Researcher: The target is a bacterial outer membrane lipoprotein BamD-like domain-containing protein, with this sequence: MRRTIDSTGGLAAAMLLFVTLSAAGCTGDKPKELLETAEFEERQMNLPHAKQLYEELVRQYPTSPEANTARARLAKLNRD

The starting nanobody, numbered sequentially along its chain, is: EVQLVESGGGLVQAGGSLRLSCVASGITGPLKLMAWYRQPPGNERDWVATIEGDITVYADSVKGRFTVSRDNAKNTLYLQMNSLEPEDTATYYCWDQTNNIWGQGTLVTVSS

The two are predicted to dock like this:
């Protein structure tokens, strides 16, 4: 029944809702999932989205190992 | 096995400088993703700086005062700390994230 809740509106609204919902409903390896998604987007050359995910990882999980990887990736991407 | 040994900590007056060394043994090839962390007395471990290849990233609280460098021939990572403040007092740790190996830490005490 809960799978029928569709709150995926426009891009900006969906992103804001996704961020707040993720913070409230996290289970287990959220930093790892976020990193893997960002790395996938980077391999697909979707660089704006990859950067956004890395930034989210650093902001939400600043002491995690995954944030350290994201910091290095962001610096490399921003250099060019 | 891979081991990291930090050195160079000690007591220094505010405004002073120290250079920390992190010597890696058992590691082959270049050090890939390395970081410095610090743990102030009674507090959680905080991120200080990250280095991967020629990319360096610093926490805002140390940017402009601290510099990370490495000497691949010696398998050594350095942290040059300038303009030290009492708030920089902490045990400093070197971390090899690729191998998930931490050093034992070296204590830095900055007196006013």
């Amino acid at each position: 029944m809960r799978r029928t809740i569709d709150s995926t509106g426009g891009l900006a609204a969906a992103m804001l809702l996704f961020v707040t919902l993720s913070a409230a409903g996290c289970t287990g390896d959220k930093p790892k999932e976020l990193l893997e998604t960002a790395e996938f987007e980077e391999r697909q050359m979707n660089l704006p989205h990859a950067k956004q995910l890395y930034e989210e990882l650093v902001r939400q999980y600043p002491t995690s190992p995954e944030a350290n990887t994201a910091r290095a990736r962001l610096a490399k991407l921003n250099r060019d | 096995e891979v081991q990291l040994v930090e050195s160079g900590g000690g007591l220094v007056q505010a405004g002073g400088s120290l250079r920390l060394s992190c010597v890696a043994s058992g590691i082959t090839g270049p050090l890939k993703l390395m970081a410095w962390y610090r743990q102030p007395p009674g507090n959680e471990r905080d991120w200080v700086a990250t280095i991967e290849g020629d990319i360096t990233v610093y926490a805002d609280s140390v940017k402009g005062r601290f510099t990370v460098s490495r000497d691949n021939a010696k398998n050594t990572l350095y942290l040059q700390m300038n303009s030290l403040e009492p708030e920089d007092t902490a045990t400093y740790y070197c971390w090899d994230q690729t191998n998930n190996i931490w050093g034992q830490g070296t204590l830095v005490t900055v007196s006013s």

Modeller: All structures and binding outcomes here come from computation, and none has been measured.

Researcher: What does D54Q in the binder's CDR2 do?

Modeller: It is expected to make little difference. D54 forms a salt bridge with the target's R79, while neutral glutamine finds no lasting partner. The binder's E52 gains a salt bridge with the target's K76, which may compensate. The working design remains the starting sequence.

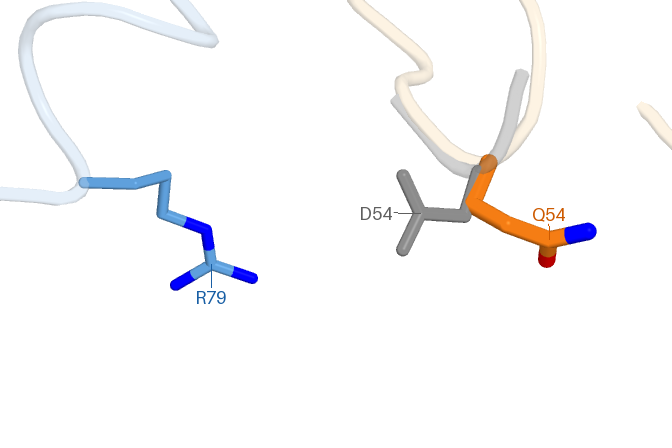
D54Q beside the target's R79, with the old side chain gray, the new one orange and target residues blue. Dashes in these pictures mark polar contacts in a single prediction; the text counts only contacts that most of the models share.

Researcher: And V57Y, further along CDR2?

Modeller: That is expected to hurt. V57 rests against the target's R71, and with tyrosine there is no reliable bound arrangement. The ring may be too bulky to lie against this helix.

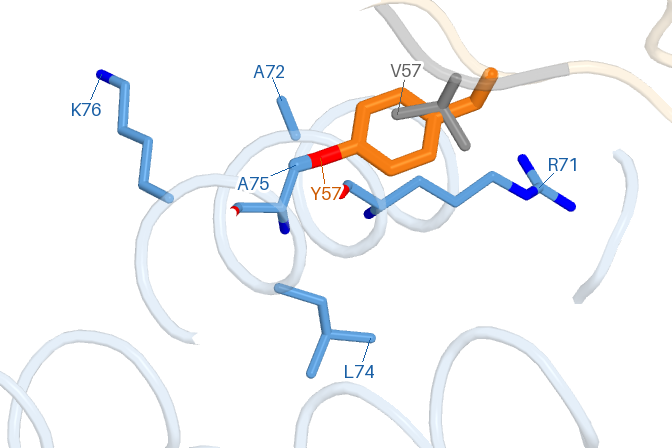
V57Y with the target's R71, A72, L74, A75 and K76.

Researcher: What about T50D, also in CDR2?

Modeller: Weaker binding is predicted. T50 both touches and hydrogen-bonds to the target's N68, whereas the mutant has no dependable placement. Burying a carboxylate in place of a neutral hydroxyl is probably costly.

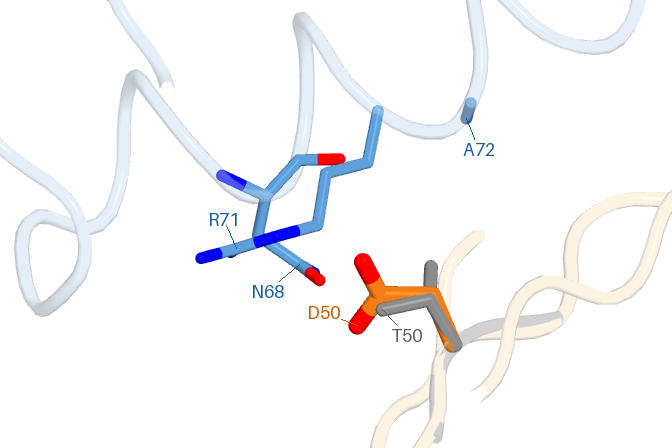
T50D overlaid on the earlier pose, near the target's N68, R71 and A72.

Researcher: Suppose E52R reverses a charge in that loop.

Modeller: The reversal is expected to hurt. E52 lies against the target's A72 and pairs with its R73. Arginine would put like charges together, which may be why this complex is uncertain.

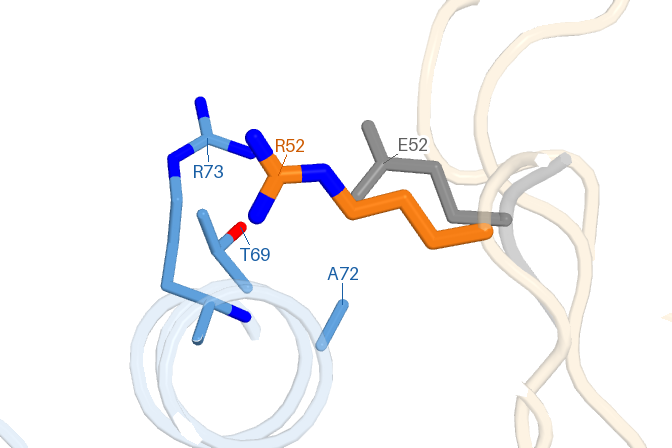
E52R overlaid on the earlier pose, near the target's T69, A72 and R73.

Researcher: How does I55L in CDR2 fare?

Modeller: Predicted binding stays about level. I55 sits against the target's A75, K76 and R79, and leucine keeps A75 and K76. Either shape seems able to cover the alanine and the lysine's hydrocarbon stem. The working design keeps isoleucine.

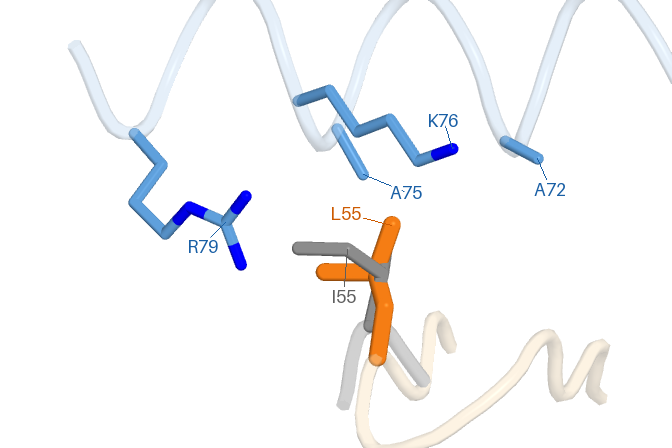
I55L with the target's A72, A75, K76 and R79.

Researcher: What if L33Y in CDR1 is combined with V57I?

Modeller: L33Y/V57I is expected to hurt. L33 normally meets the target's T69 and V57 its R71, but the mutant cannot be placed with confidence. Both side chains grow, so crowding is plausible at either position.

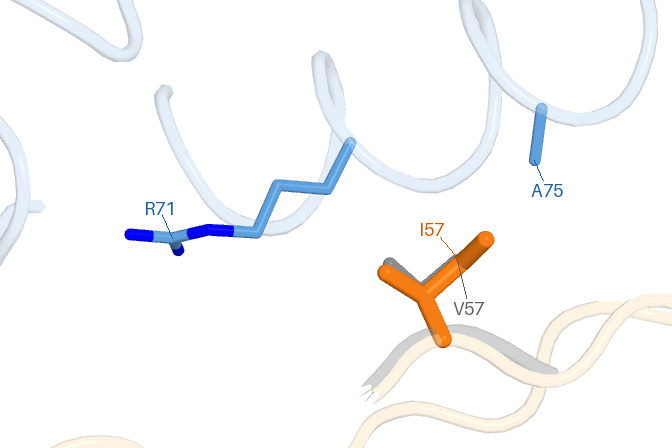
V57I overlaid on the earlier pose, near the target's R71 and A75.

Researcher: What happens with L31I/Q97R, in CDR1 and CDR3?

Modeller: This pair is expected to help greatly, and it becomes the working design. Position 31 has no stable target contact before or after. Q97 hydrogen-bonds to the target's N68, T69 and P65 backbone, and leans on P65. R97 instead rests on T69, keeps that hydrogen bond and forms a salt bridge with the target's E39.

Elsewhere, the binder's L33 gains contact with N68, and its framework Y37 touches the target's T63 and hydrogen-bonds to its backbone. Better overall seating may explain the gain, but neither change can be credited alone.

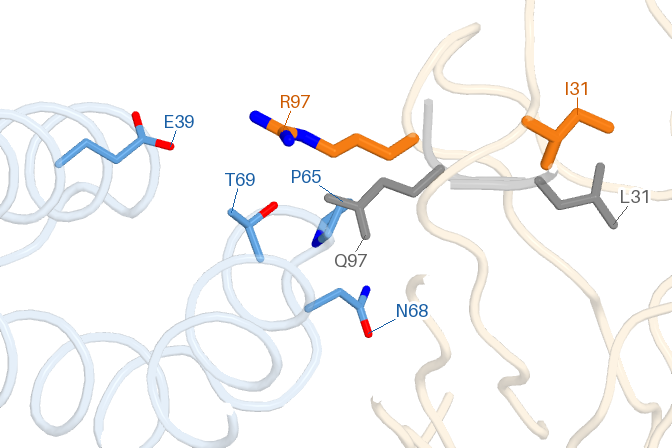
L31I/Q97R with the target's E39, P65, N68 and T69.

Researcher: On that background, what does T50I do?

Modeller: It is expected to hurt badly, leaving no credible complex. Isoleucine keeps threonine's branching but is larger and lacks the hydroxyl that bonds to the target's N68. Taken with T50D, this suggests a need for a small, neutral hydrogen-bonding group.

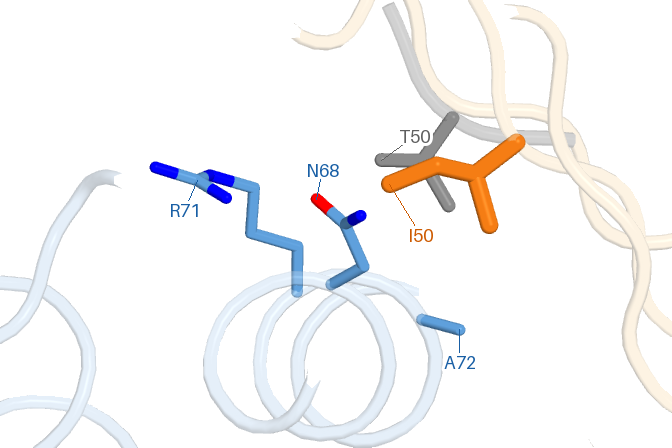
T50I with the target's N68, R71 and A72.

Researcher: And serine at 54, D54S?

Modeller: A large loss of binding is predicted. Serine cannot make the salt bridge to the target's R79, and the binder's position becomes uncertain. Glutamine also lacks the charge yet is tolerated in the starting design, so side-chain reach or the surrounding sequence may matter too.

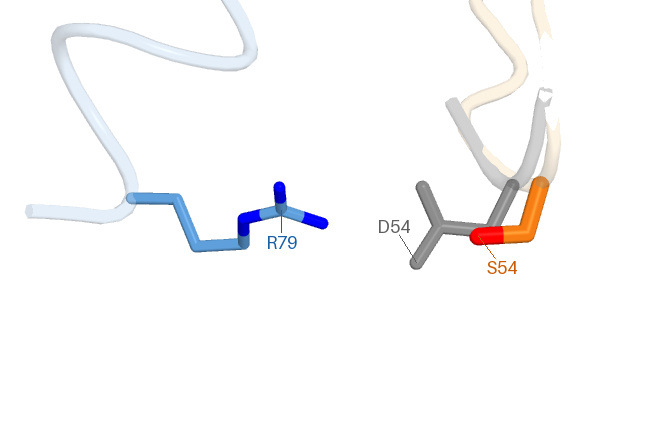
D54S overlaid on the earlier pose, near the target's R79.

Researcher: What about shortening a CDR1 side chain with L33V?

Modeller: Expect it to hurt severely. L33 now lies against the target's N68 and T69, and the valine mutant has no convincing fit. Valine is still hydrophobic but probably too short to fill that space.

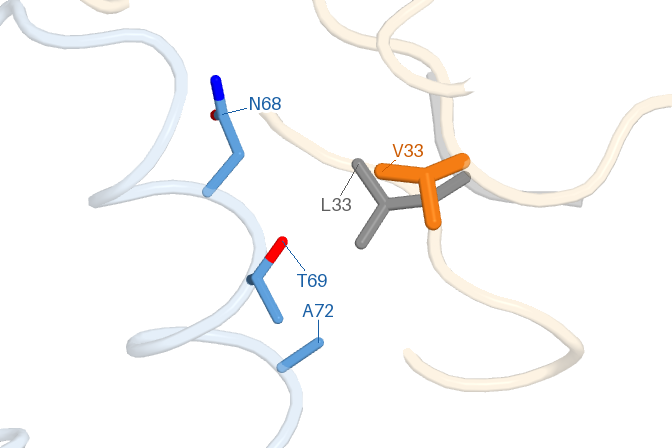
L33V overlaid on the earlier pose, near the target's N68, T69 and A72.

Researcher: And two aromatics, L33F/V57W?

Modeller: Together they are expected to hurt a great deal. Rings replace the leucine on the target's N68 and T69 and the valine on its R71, and no trustworthy pose results. Excess bulk would agree with V57Y, though either change could be responsible.

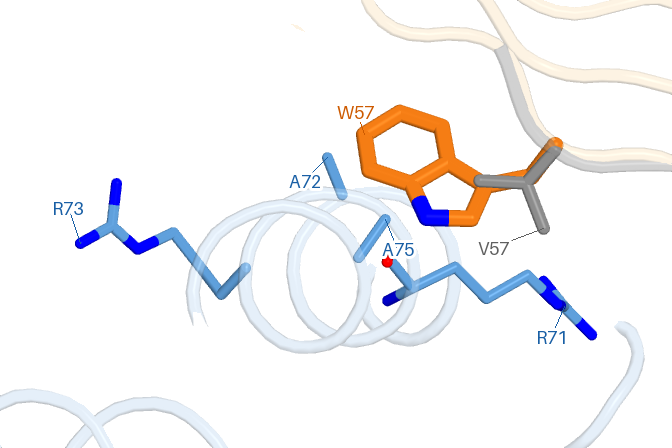
V57W overlaid on the earlier pose, near the target's R71, A72, R73 and A75.

Researcher: How about L33K/A35L, both in CDR1?

Modeller: Predicted binding falls sharply. L33 covers the target's N68 and T69, while A35 only grazes N68. The mutant's placement is unresolved, perhaps from burying lysine's charge, from squeezing in a leucine, or from both.

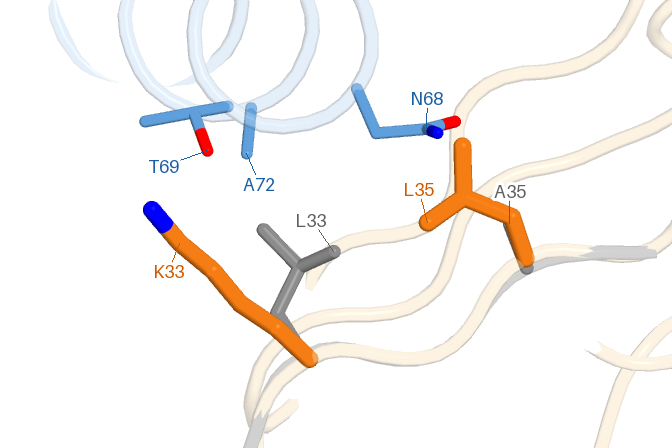
L33K/A35L overlaid on the earlier pose, near the target's N68, T69 and A72.

Researcher: What does G53D in CDR2 do?

Modeller: It is expected to help, and it joins the working design. Neither residue holds a contact with the target, and the binder's I55 loses one with the target's A72, so contacts don't explain the gain. Aspartate might restrain the loop or complement the positively charged helix.

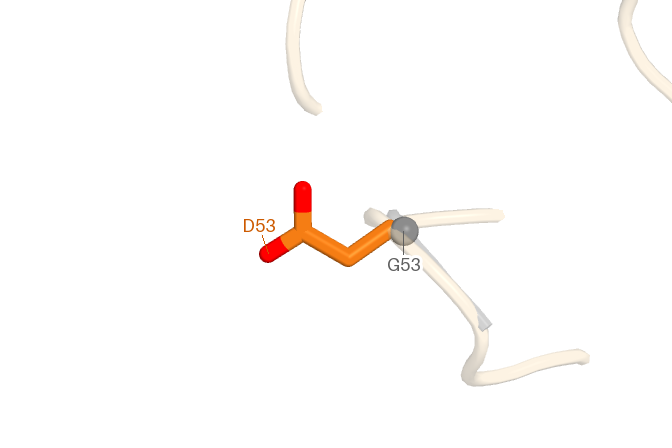
G53D, with no target residue close enough to draw.

Researcher: And T98D in CDR3?

Modeller: This too is expected to help, so it is carried forward. Position 98 makes no consistent target contact with either side chain. A more favorable overall charge is one possible reason.

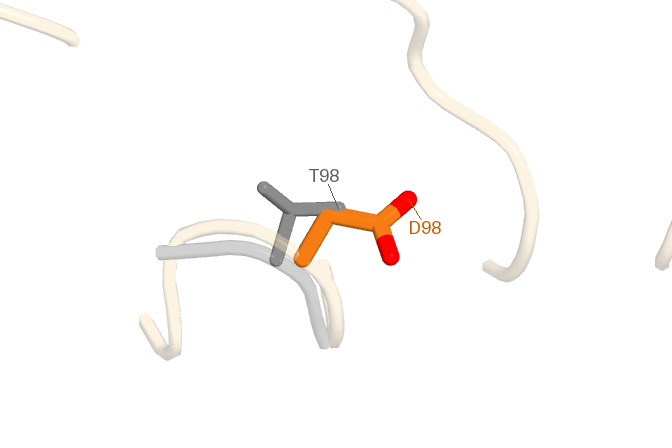
T98D, with no target residue near enough to show.

Researcher: With those aspartates in place, what does D54G do?

Modeller: Removing that side chain is expected to hurt. The salt bridge to the target's R79 disappears, and glycine supplies no contact in its place. The neighboring D53 apparently cannot substitute.

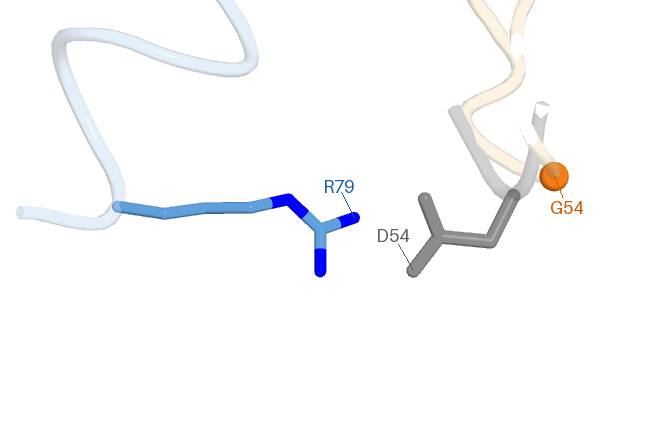
D54G beside the target's R79.

Researcher: What if I31L/R97Q restores those two original residues?

Modeller: No appreciable change is expected. Position 31 still has no regular partner, and the binder's I55 loses contact with the target's R79. By now R97 shows only its hydrogen bond to the target's T69, which glutamine also makes. The earlier pair thus seems dispensable once D53 and D98 are present, though the working design retains I31 and R97.

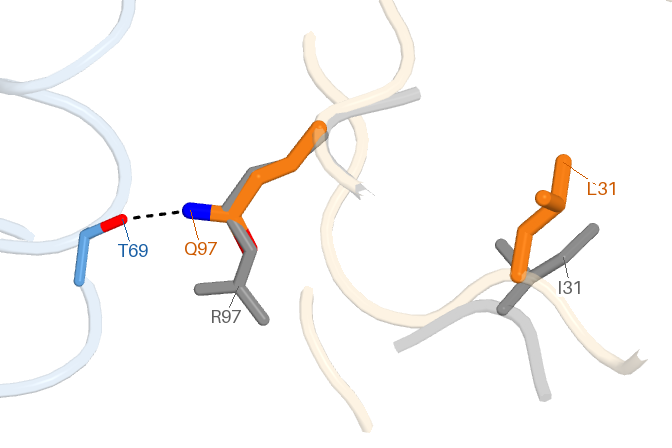
I31L/R97Q with the target's T69.

Researcher: How does A35H/V57W, in CDR1 and CDR2, come out?

Modeller: It is expected to hurt heavily. A35 just brushes the target's N68 and V57 sits on its R71, and with rings at both sites the binder finds no clear seat. Crowding is a likely cause, but the two effects cannot be separated.

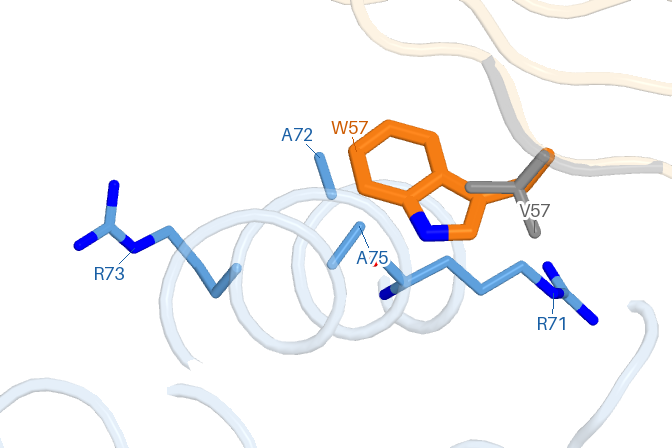
V57W overlaid on the earlier pose, close to the target's R71, A72, R73 and A75.

Researcher: And L33F/E52R?

Modeller: A steep drop in binding is predicted, with no reliable complex. In the working design, L33 touches the target's N68 and E52 its A72. E52R is unfavorable by itself in the starting design, possibly through repulsion from the target's R73, so this says little about phenylalanine.

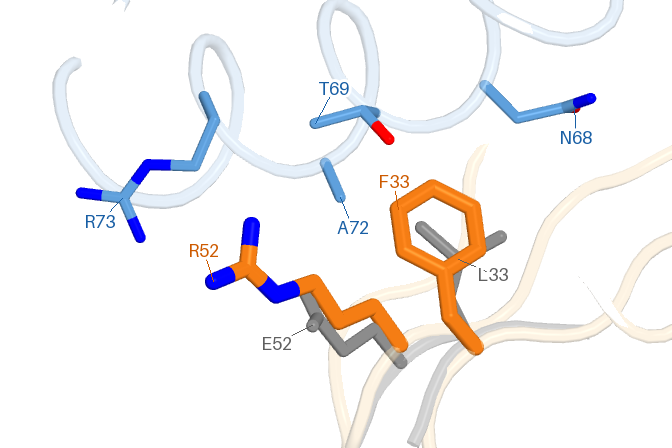
L33F/E52R overlaid on the earlier pose, near the target's N68, T69, A72 and R73.

Researcher: What about L33R alone?

Modeller: That change is expected to hurt greatly. Leucine's contact with the target's N68 gives way to an uncertain pose. A long, charged side chain probably fits poorly here, and alongside L33V this suggests that both size and hydrophobicity matter.

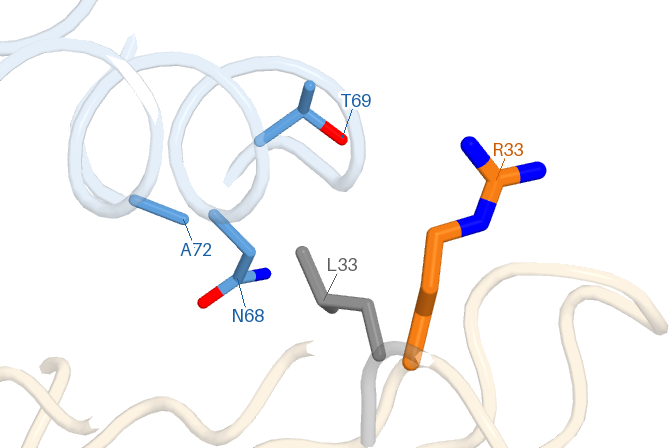
L33R with the target's N68, T69 and A72.

Researcher: Which design is best overall?

Modeller: The one carrying L31I/G53D/Q97R/T98D, which has a confidently modelled interface and is predicted to bind far better than the start: EVQLVESGGGLVQAGGSLRLSCVASGITGPIKLMAWYRQPPGNERDWVATIEDDITVYADSVKGRFTVSRDNAKNTLYLQMNSLEPEDTATYYCWDRDNNIWGQGTLVTVSS

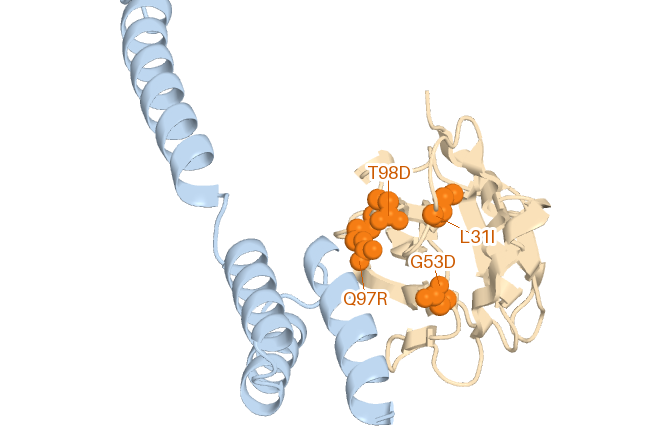
The final complex, with the target pale blue, the binder pale orange and side chains that differ from the start as orange spheres.

Researcher: What does this target want from a binder?

Modeller: The predictions favor a close fit along its helical stretch from P65 to R79, centered on N68. The binder's T50 and framework Y37 and W47 hydrogen-bond to that asparagine, while L33 and W95 lie against it. Y37 also bonds to the target's loop backbone at T63 and S64, W95 covers P65, and W47 meets R71. Those aromatics are never varied, so their importance is inferred from contacts alone.

Among the varied binder positions, the predictions favor leucine at 33, threonine at 50, compact valine at 57 against the target's R71, and isoleucine or leucine at 55 against its K76. Arginine or glutamine at 97 supplies the hydrogen bond to the target's T69. Acidic residues suit CDR2 at 52, near the target's A72, and at 54, opposite its R79, although glutamine at 54 is tolerated in the starting design. Aspartates at 53 and 98 are favored without direct contact.

The predictions argue against valine or arginine at 33, aspartate or isoleucine at 50, arginine at 52, serine or glycine at 54, and aromatic bulk at 57. Larger residues at 35 also look risky, though they appear only alongside other changes.